The target is a DUF3221 domain-containing protein from Salimicrobium, and the sequence here may be just one domain of it. The site is a patch of β-strands and adjoining loops, approached by a 64-residue minibinder. All structures and binding outcomes below are computational estimates, and none has been measured.

Target sequence: MKRILIALCGMILLAGCSFPDYKGYVMEKEDRRILVVSPEAEGWNGNDDQKHYDALWASGVPEDIEIGEQVEVWADTVAESYPGQANPEKINVLPADEPEAADLTEAEAIRKALEEKDHERGMKVIKSSEFKEEDDEWIIEIVYTNSGTPPLEVRVADRE

Starting binder: DEELLREIKKAIRSIARILKDDLKNAEDPQFFYIRNKKLSEYDLYVIVYKGKITLYIYPKEERR

Predicted starting complex, target first:
């Protein structure tokens, strides 16, 4: 008298997902890879003018990931260079911040900010973004990895 | 040691994907230090030369 074994697909999803190895904005896009740069500096002891921003060239990623999007990257193996190089096991595109009053998403605003030409040699880092409803603008703060280059504030009009 | 061998084989495949252009184009030896989460007790070095990847694996010293 053995009844049917009912395999119920009741998976309890635990919130204990592993931390991503890299998290940051997509700053450049090449044929087969994207450059991900963390907005969070890792300073060494007591000297802020030599901040380190984690940066990764990620290959083998979906082609529809765009500059200005924020991603989380899981990579078990990294070839050490600066930026590092990896072929991630997993990549997750975070939803773009889209304030109700804004016409542009954060990603679109960042993309427009990055289109401004400059001659700085350091890698660009998106330090922050903020939508200013009263001015109908995005304010994008860009810092550079090379020492001595001052931060740049880019105001992006909230229109395509 | 079977698990270790499996992780080394995975690492080699991943390194080959990461360094695909160097593997294809390197006319001189190219040296890379490799960080691997599953092999964190080892120092991993790779030389890419003449279409080949050579992996060197050394245990980290116990102090570190």
């Amino acid at each position: 008298m053995k009844r049917i074994l009912i395999a119920l697909c009741g998976m309890i999803l635990l919130a204990g997902c592993s931390f991503p190895d890299y998290k940051g904005y997509v700053m450049e896009k090449e044929d087969r890879r994207i450059l991900v740069v963390s907005p969070e500096a890792e300073g060494w002891n007591g000297n802020d003018d030599q901040k380190h921003y984690d940066a990764l060239w990620a290959s083998g990623v979906p082609e529809d990931i765009e500059i200005g999007e924020q991603v989380e990257v899981w990579a078990d193996t990294v070839a050490e260079s600066y930026p590092g190089q990896a072929n991630p096991e997993k990549i997750n595109v975070l939803p773009a911040d889209e304030p109700e009053a804004a016409d542009l998403t954060e990603a679109e605003a960042i993309r427009k900010a990055l289109e401004e030409k400059d001659h700085e040699r350091g890698m660009k880092v998106i330090k922050s973004s903020e939508f200013k409803e009263e001015d109908d603008e995005w304010i994008i703060e860009i810092v550079y990895t090379n020492s001595g280059t001052p931060p740049l504030e880019v105001r992006v009009a909230d229109r395509e | 040691d079977e698990e270790l061998l499996r992780e080394i084989k995975k690492a080699i495949r991943s390194i080959a994907r990461i360094l695909k252009d160097d593997l294809k184009n390197a006319e001189d030896p190219q040296f890379f230090y490799i960080r691997n989460k599953k092999l964190s007790e080892y120092d991993l070095y790779v030389i890419v030369y003449k279409g080949k990847i050579t992996l060197y694996i050394y245990p980290k010293e116990e102090r570190r």

The site takes in the target's Asp21 and Tyr22, the stretch from Ala75 to Ser81, Gln85 to Asn87, and Glu89. The binder's first strand pairs with the target's backbone, while its first helix lies across Thr77 and Gln85 to Asn87. Each step makes substitutions in the running best, initially the starting binder, and is compared with it.

## Step 1: Ile15Ser + Leu19Gly + Lys20Arg

In the binder's first helix, Ile15 grazes the target's Thr77, Leu19 grazes Ala79 and Gln85, and Lys20 has no lasting partner. Honestly, the mutant looks like a large step backward in predicted binding. The model cannot place it reliably on the target. Removing hydrophobic bulk and putting glycine in a helix may undermine the fold, though no single substitution can be blamed.

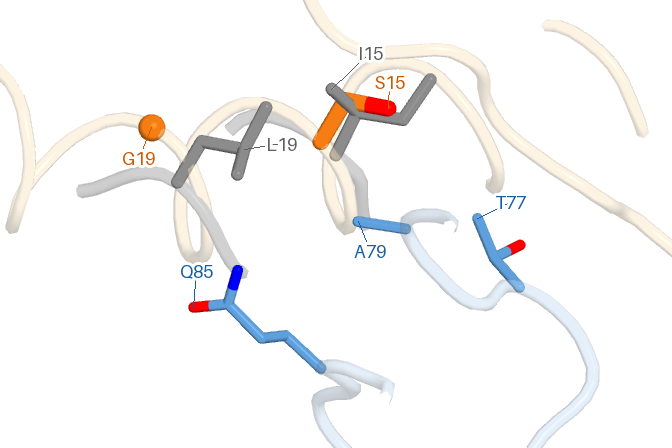
Ile15Ser and Leu19Gly beside target Thr77, Ala79 and Gln85, with old side chains gray, new ones orange and target residues blue. Throughout, dashed lines are the polar contacts of just the one model drawn; a bond that most other predictions lack is treated as absent in the text.

## Step 2: Asp22Glu

Binder Asp22, in the same helix, makes no regular contact with the target. Predicted binding after Asp22Glu is about the same. The longer side chain just reaches the target's Gln85, apparently too lightly to matter, and the starting design stays.

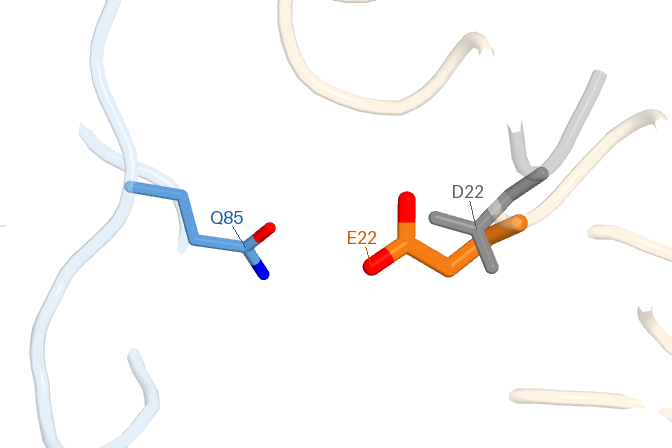
Asp22Glu near target Gln85.

## Step 3: Arg64Gln

Arg64 is the binder's last residue and has no stable partner on the target. The Arg64Gln variant shows essentially unchanged predicted binding and is not kept. Glutamine finds no partner either, so the charge on this tail seems unimportant.

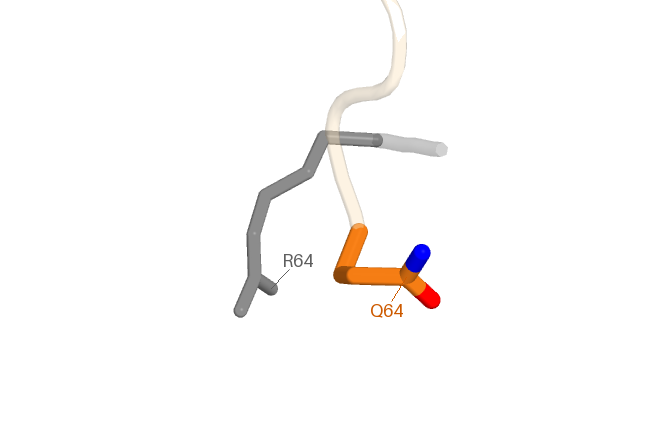
Arg64Gln, with no target residue close enough to draw.

## Step 4: Lys20Asn + Asp21Leu

Neither of these residues in the binder's first helix engages the target consistently. The mutant looks like a step backward in the prediction. Leu21 now rests against the target's Arg32, and Asn20 brushes it, so the new contacts don't explain the loss. Asparagine's poor fit to helices, or an exposed leucine, might contribute.

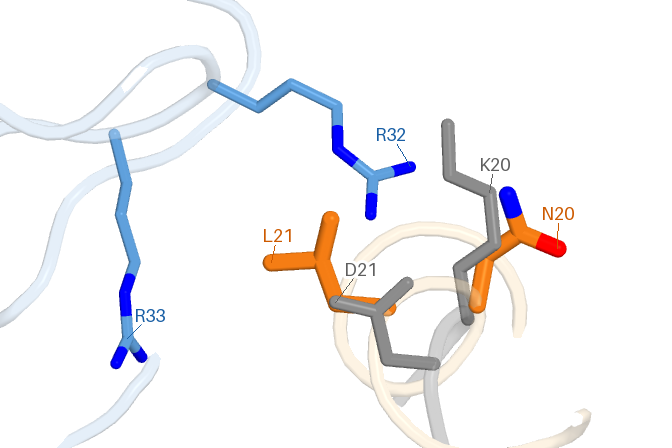
Lys20Asn and Asp21Leu near target Arg32 and Arg33.

## Step 5: Arg35Lys + Lys37Asp

Arg35, on the binder's first strand, hydrogen-bonds to the target's Tyr22, pairs backbones with Val78, lies against Val78 and Glu80, and forms a salt bridge with Glu80. Lys37, in the following loop, bridges to the target's Asp21 and Asp76 and pairs with the Asp76 backbone.

Predicted binding after these substitutions is far weaker, with no trustworthy placement. An aspartate facing acidic residues should be repelled, and lysine lacks arginine's broad hydrogen-bonding head. Either could be responsible.

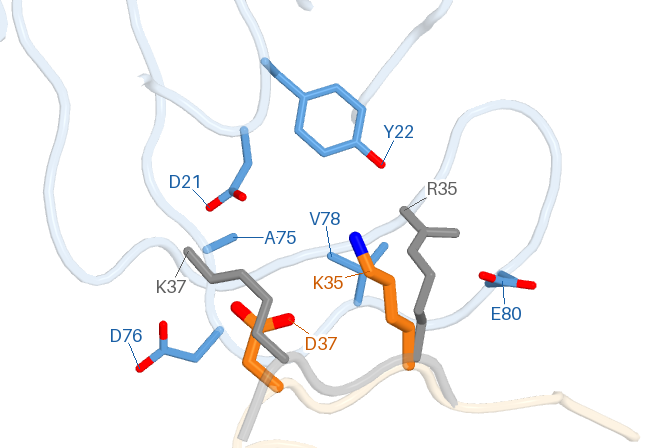
Arg35Lys and Lys37Asp among target Asp21, Tyr22, Asp76, Val78 and Glu80.

## Step 6: Arg17Glu + Val48Leu

Arg17, in the binder's first helix, lies against the target's Asn87 and hydrogen-bonds to it. Val48, on the second strand, has no regular target contact. The variant shows improved predicted binding and becomes the running best.

Glu17 only skims Asn87, Leu48 still has no target partner, and binder Leu19 now settles against Ala79. The contacts hardly account for the gain. The helix may sit a little differently, but neither substitution can be credited alone.

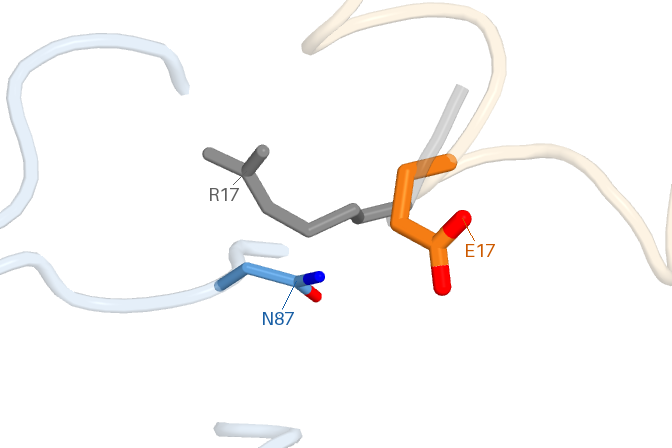
Arg17Glu beside target Asn87.

## Step 7: Ser14Lys

Ser14, about a turn earlier in that helix, rests against the target's Thr77. The Ser14Lys mutant looks like a predicted improvement, and it is carried forward.

Lysine keeps the Thr77 contact, hydrogen-bonds to the backbone of Asn87 and forms a salt bridge with Glu89. Its length and positive charge probably let it use partners that serine cannot reach. That evidently outweighs the loss of a salt bridge between binder Lys38 and target Asp76.

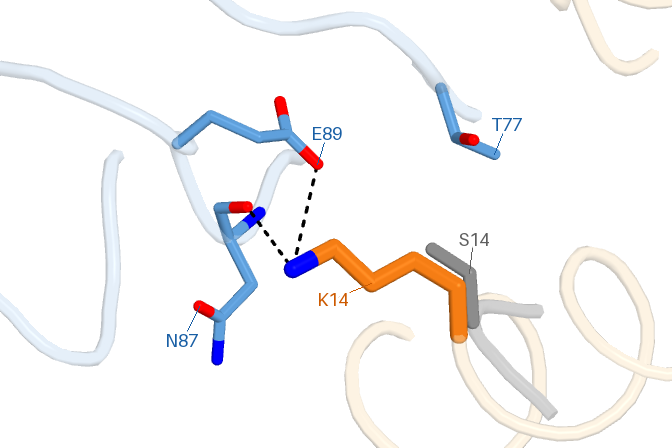
Ser14Lys with target Thr77, Asn87 and Glu89.

## Step 8: Ile34Tyr + Asn36Gln

On the binder's pairing strand, Ile34 sits against the target's Ala79 and Asn36 hydrogen-bonds to Thr77. Computed binding after this pair is much weaker, and no dependable arrangement of the complex emerges. Both replacements are larger, so one or both may crowd the strand away from its partner.

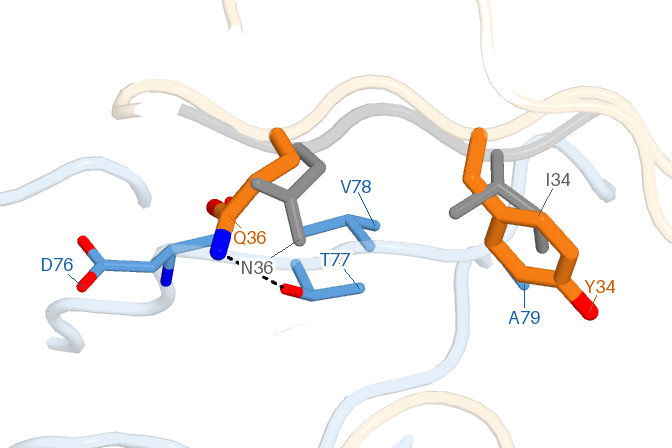
Ile34Tyr and Asn36Gln opposite target Asp76, Thr77, Val78 and Ala79.

## Step 9: Ile18Gln + Phe32Val + Arg35Met

The binder's helical Ile18 nestles among the target's Thr77, Gln85, Ala86 and Asn87. Phe32 lightly touches Ala79, Ser81 and Gln85, while Arg35 holds Tyr22, Val78 and Glu80. The variant shows sharply reduced predicted binding, and its position on the target is uncertain. It makes a central hydrophobic residue polar, shrinks another and removes the charge facing Glu80, so there are several plausible causes.

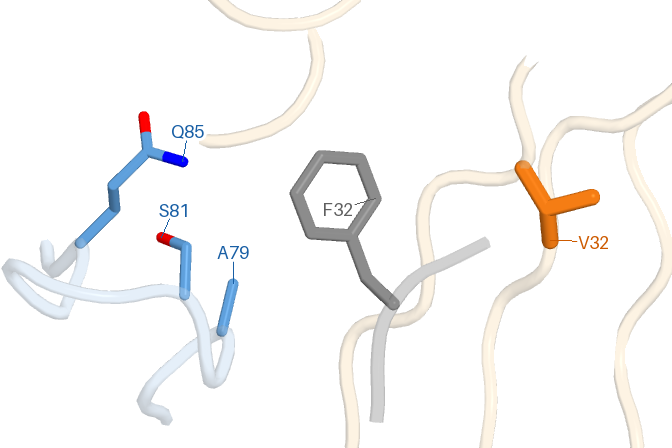
Phe32Val near target Ala79, Ser81 and Gln85, with the variant laid onto the earlier design's pose.

## Step 10: Ile34Leu

Here binder Ile34, lying against the target's Ala79, changes alone. Honestly, the Ile34Leu mutant looks like a big step backward in the prediction.

Leucine still meets Ala79, but binder Leu19 loses its hold on that residue. Added contacts from binder Lys14, Lys37 and Lys38 to target Glu89, Asp21 and Asp76, respectively, do not compensate. Since the side chains are isomers, shape is the likely issue: β-branched isoleucine suits a strand and may leave room for Leu19. The tyrosine of step 8 also lacks that branch.

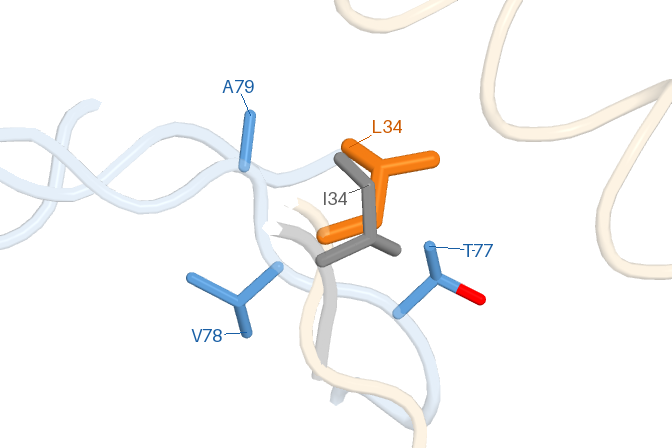
Ile34Leu beside target Thr77, Val78 and Ala79.

## Step 11: Ile18Val + Arg35Phe

Binder Ile18 spans the target's Thr77 and Gln85 to Asn87, and Arg35 engages Tyr22, Val78 and Glu80. Predicted binding after these substitutions is weaker.

The shorter Val18 keeps Gln85 to Asn87 but loses Thr77. Phe35 retains only the backbone bond to Val78, having neither the charge for Glu80 nor a side-chain donor for Tyr22. The strand can apparently pair without arginine, but both positions give up contacts and may share the cost.

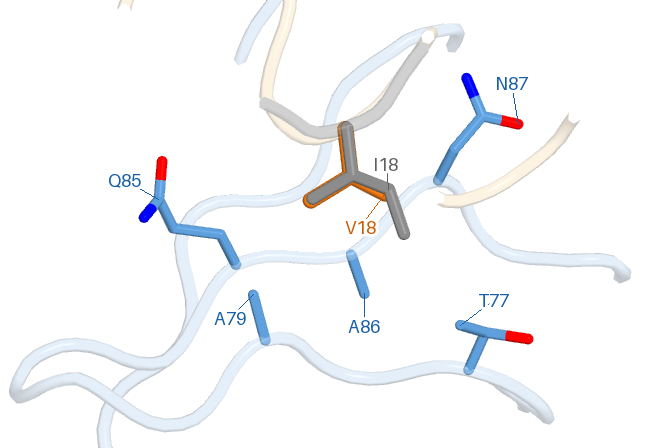
Ile18Val with target Thr77, Ala79, Gln85, Ala86 and Asn87.

## Step 12: Asp22Glu + Tyr33Thr + Ile34Pro

Binder Asp22 now brushes the target's Gln85, Tyr33 lies along Glu80 and pairs with its backbone, and Ile34 meets Ala79. The variant shows greatly reduced predicted binding and cannot be docked with confidence. Proline is the main suspect, since it lacks a backbone NH and distorts strands, and even leucine was poorly tolerated here. Asp22Glu was neutral earlier, while Tyr33Thr is untested alone.

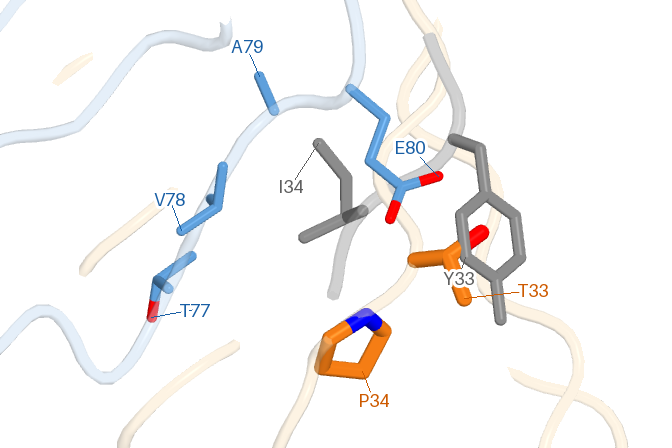
Tyr33Thr and Ile34Pro along target Thr77 to Glu80, with the variant laid onto the earlier design's pose.

## Step 13: Asp1Ser + Asp28Glu + Tyr33Lys

The binder's Asp1 and Asp28 lie in loops without steady target partners, while Tyr33 meets the target's Glu80 through both side chain and backbone. The mutant looks like an improvement in predicted binding, and all three substitutions enter the running best.

Lys33 keeps the backbone bond but gives up the side-chain packing, and binder Phe32 now leans on Ser81. Ser1 and Glu28 make no regular contact. A more positive binder may suit this acidic site, though Lys33 forms no salt bridge and its contribution is not isolated.

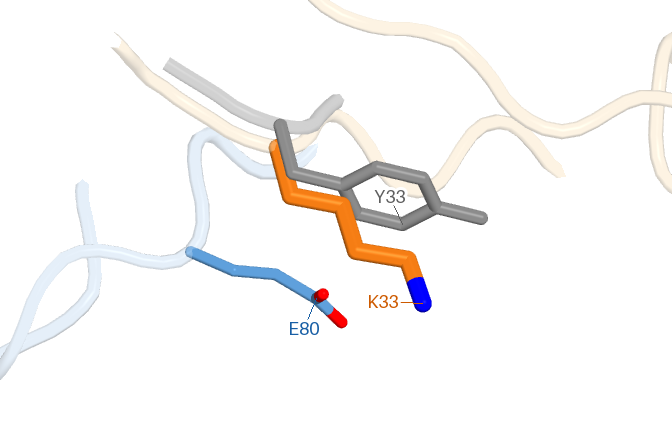
Tyr33Lys beside target Glu80.

## Step 14: Lys14Gln + Arg35Ile

Binder Lys14 contacts the target's Thr77, Asn87 and Glu89, and Arg35 still holds Tyr22, Val78 and Glu80. Modelled binding after these substitutions is far weaker, with no convincing placement. Neither replacement can form a salt bridge, so the binder probably loses anchors on both helix and strand.

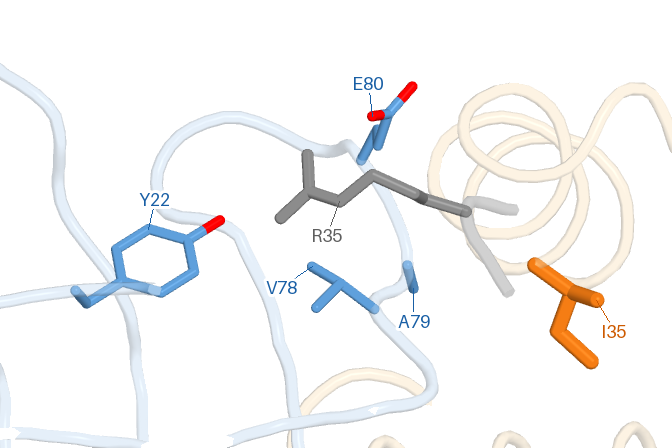
Arg35Ile near target Tyr22, Val78, Ala79 and Glu80, with the variant laid onto the earlier design's pose.

## Step 15: Ala16Lys + Asp22Glu

In the binder's first helix, Ala16 has no consistent target contact, while Asp22 by now hydrogen-bonds to the target's Gln85. The variant shows roughly unchanged predicted binding and is not adopted. Lys16 finds no partner and Glu22 makes the same hydrogen bond, so either acid seems to serve.

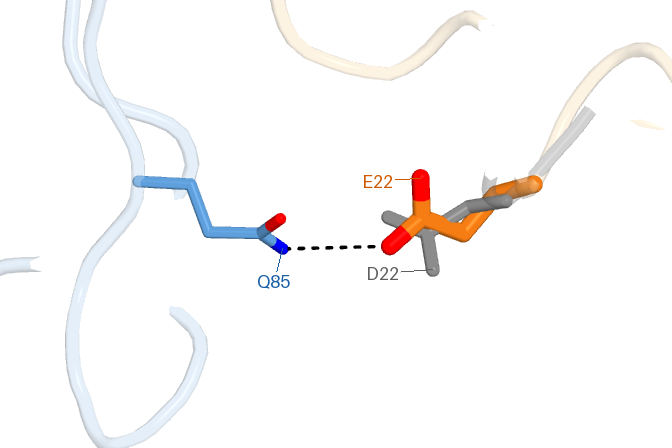
Asp22Glu beside target Gln85.

## Step 16: Lys9Ala + Ala16Lys + Lys50Arg

The binder's helical Lys9 and Ala16, and Lys50 in a loop, all lack steady target contacts. In the prediction, this mutant looks like a wash. The replacements stay out of the interface too, which probably explains why, and the running best stands.

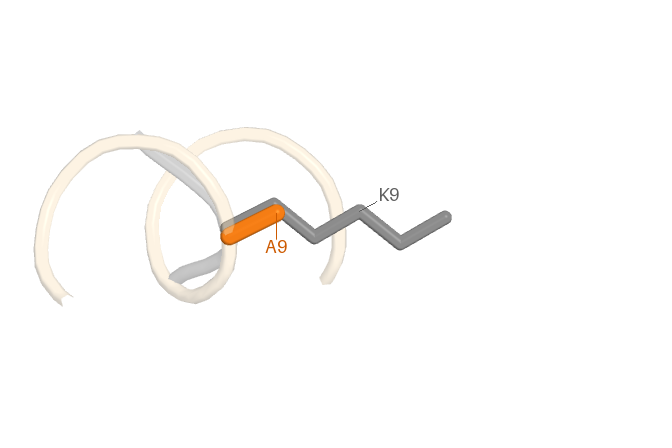
Lys9Ala, with no target residue near enough to be drawn.

## What the target wants

The best design overall comes from step 13 and carries Asp1Ser + Ser14Lys + Arg17Glu + Asp28Glu + Tyr33Lys + Val48Leu. It is predicted to bind far better than the start, with a confidently modelled interface.

Final binder: SEELLREIKKAIRKIAEILKDDLKNAEEPQFFKIRNKKLSEYDLYVILYKGKITLYIYPKEERR

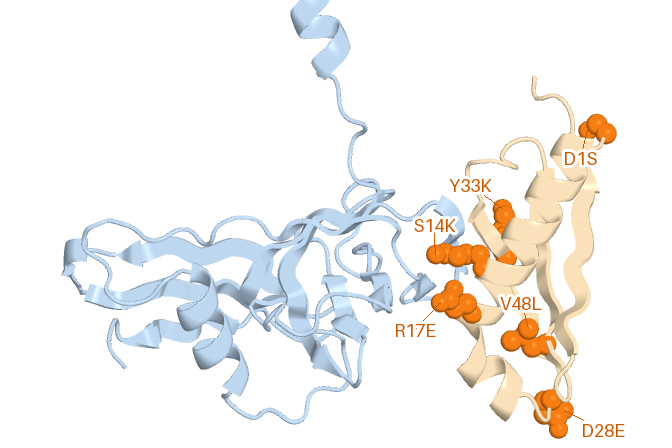
The final complex, with the target pale blue, the binder pale orange and side chains that differ from the start as orange spheres.

The predictions favor a binder strand whose positions 33 and 35, with loop position 37, pair with the backbone of target Glu80, Val78 and Asp76. Positive side chains suit the surrounding acids: Arg35 for Glu80 and nearby Tyr22, Lys37 for Asp21 and Asp76, and helical Lys14 for Glu89. Only the benefit of Lys14 is isolated; every variant lacking Arg35 fares worse, but each carries other substitutions.

They also favor closely fitted hydrophobic residues: binder Ile34 and Leu19 against target Ala79, Ile18 between Thr77 and Gln85 to Asn87, and Phe32 on Ser81. Hydrogen bonds complete the modelled interface, from binder Asn36 to Thr77, Glu17 to Asn87 and an acid at 22 to Gln85.

They disfavor replacing the binder's Ile34, even with leucine. Less certainly, they argue against shrinking Ile18 or making it polar, stripping the helix of Ile15 and Leu19, or putting an acid at 37. The substitutions tried at binder positions 9, 16, 50 and 64 make little predicted difference.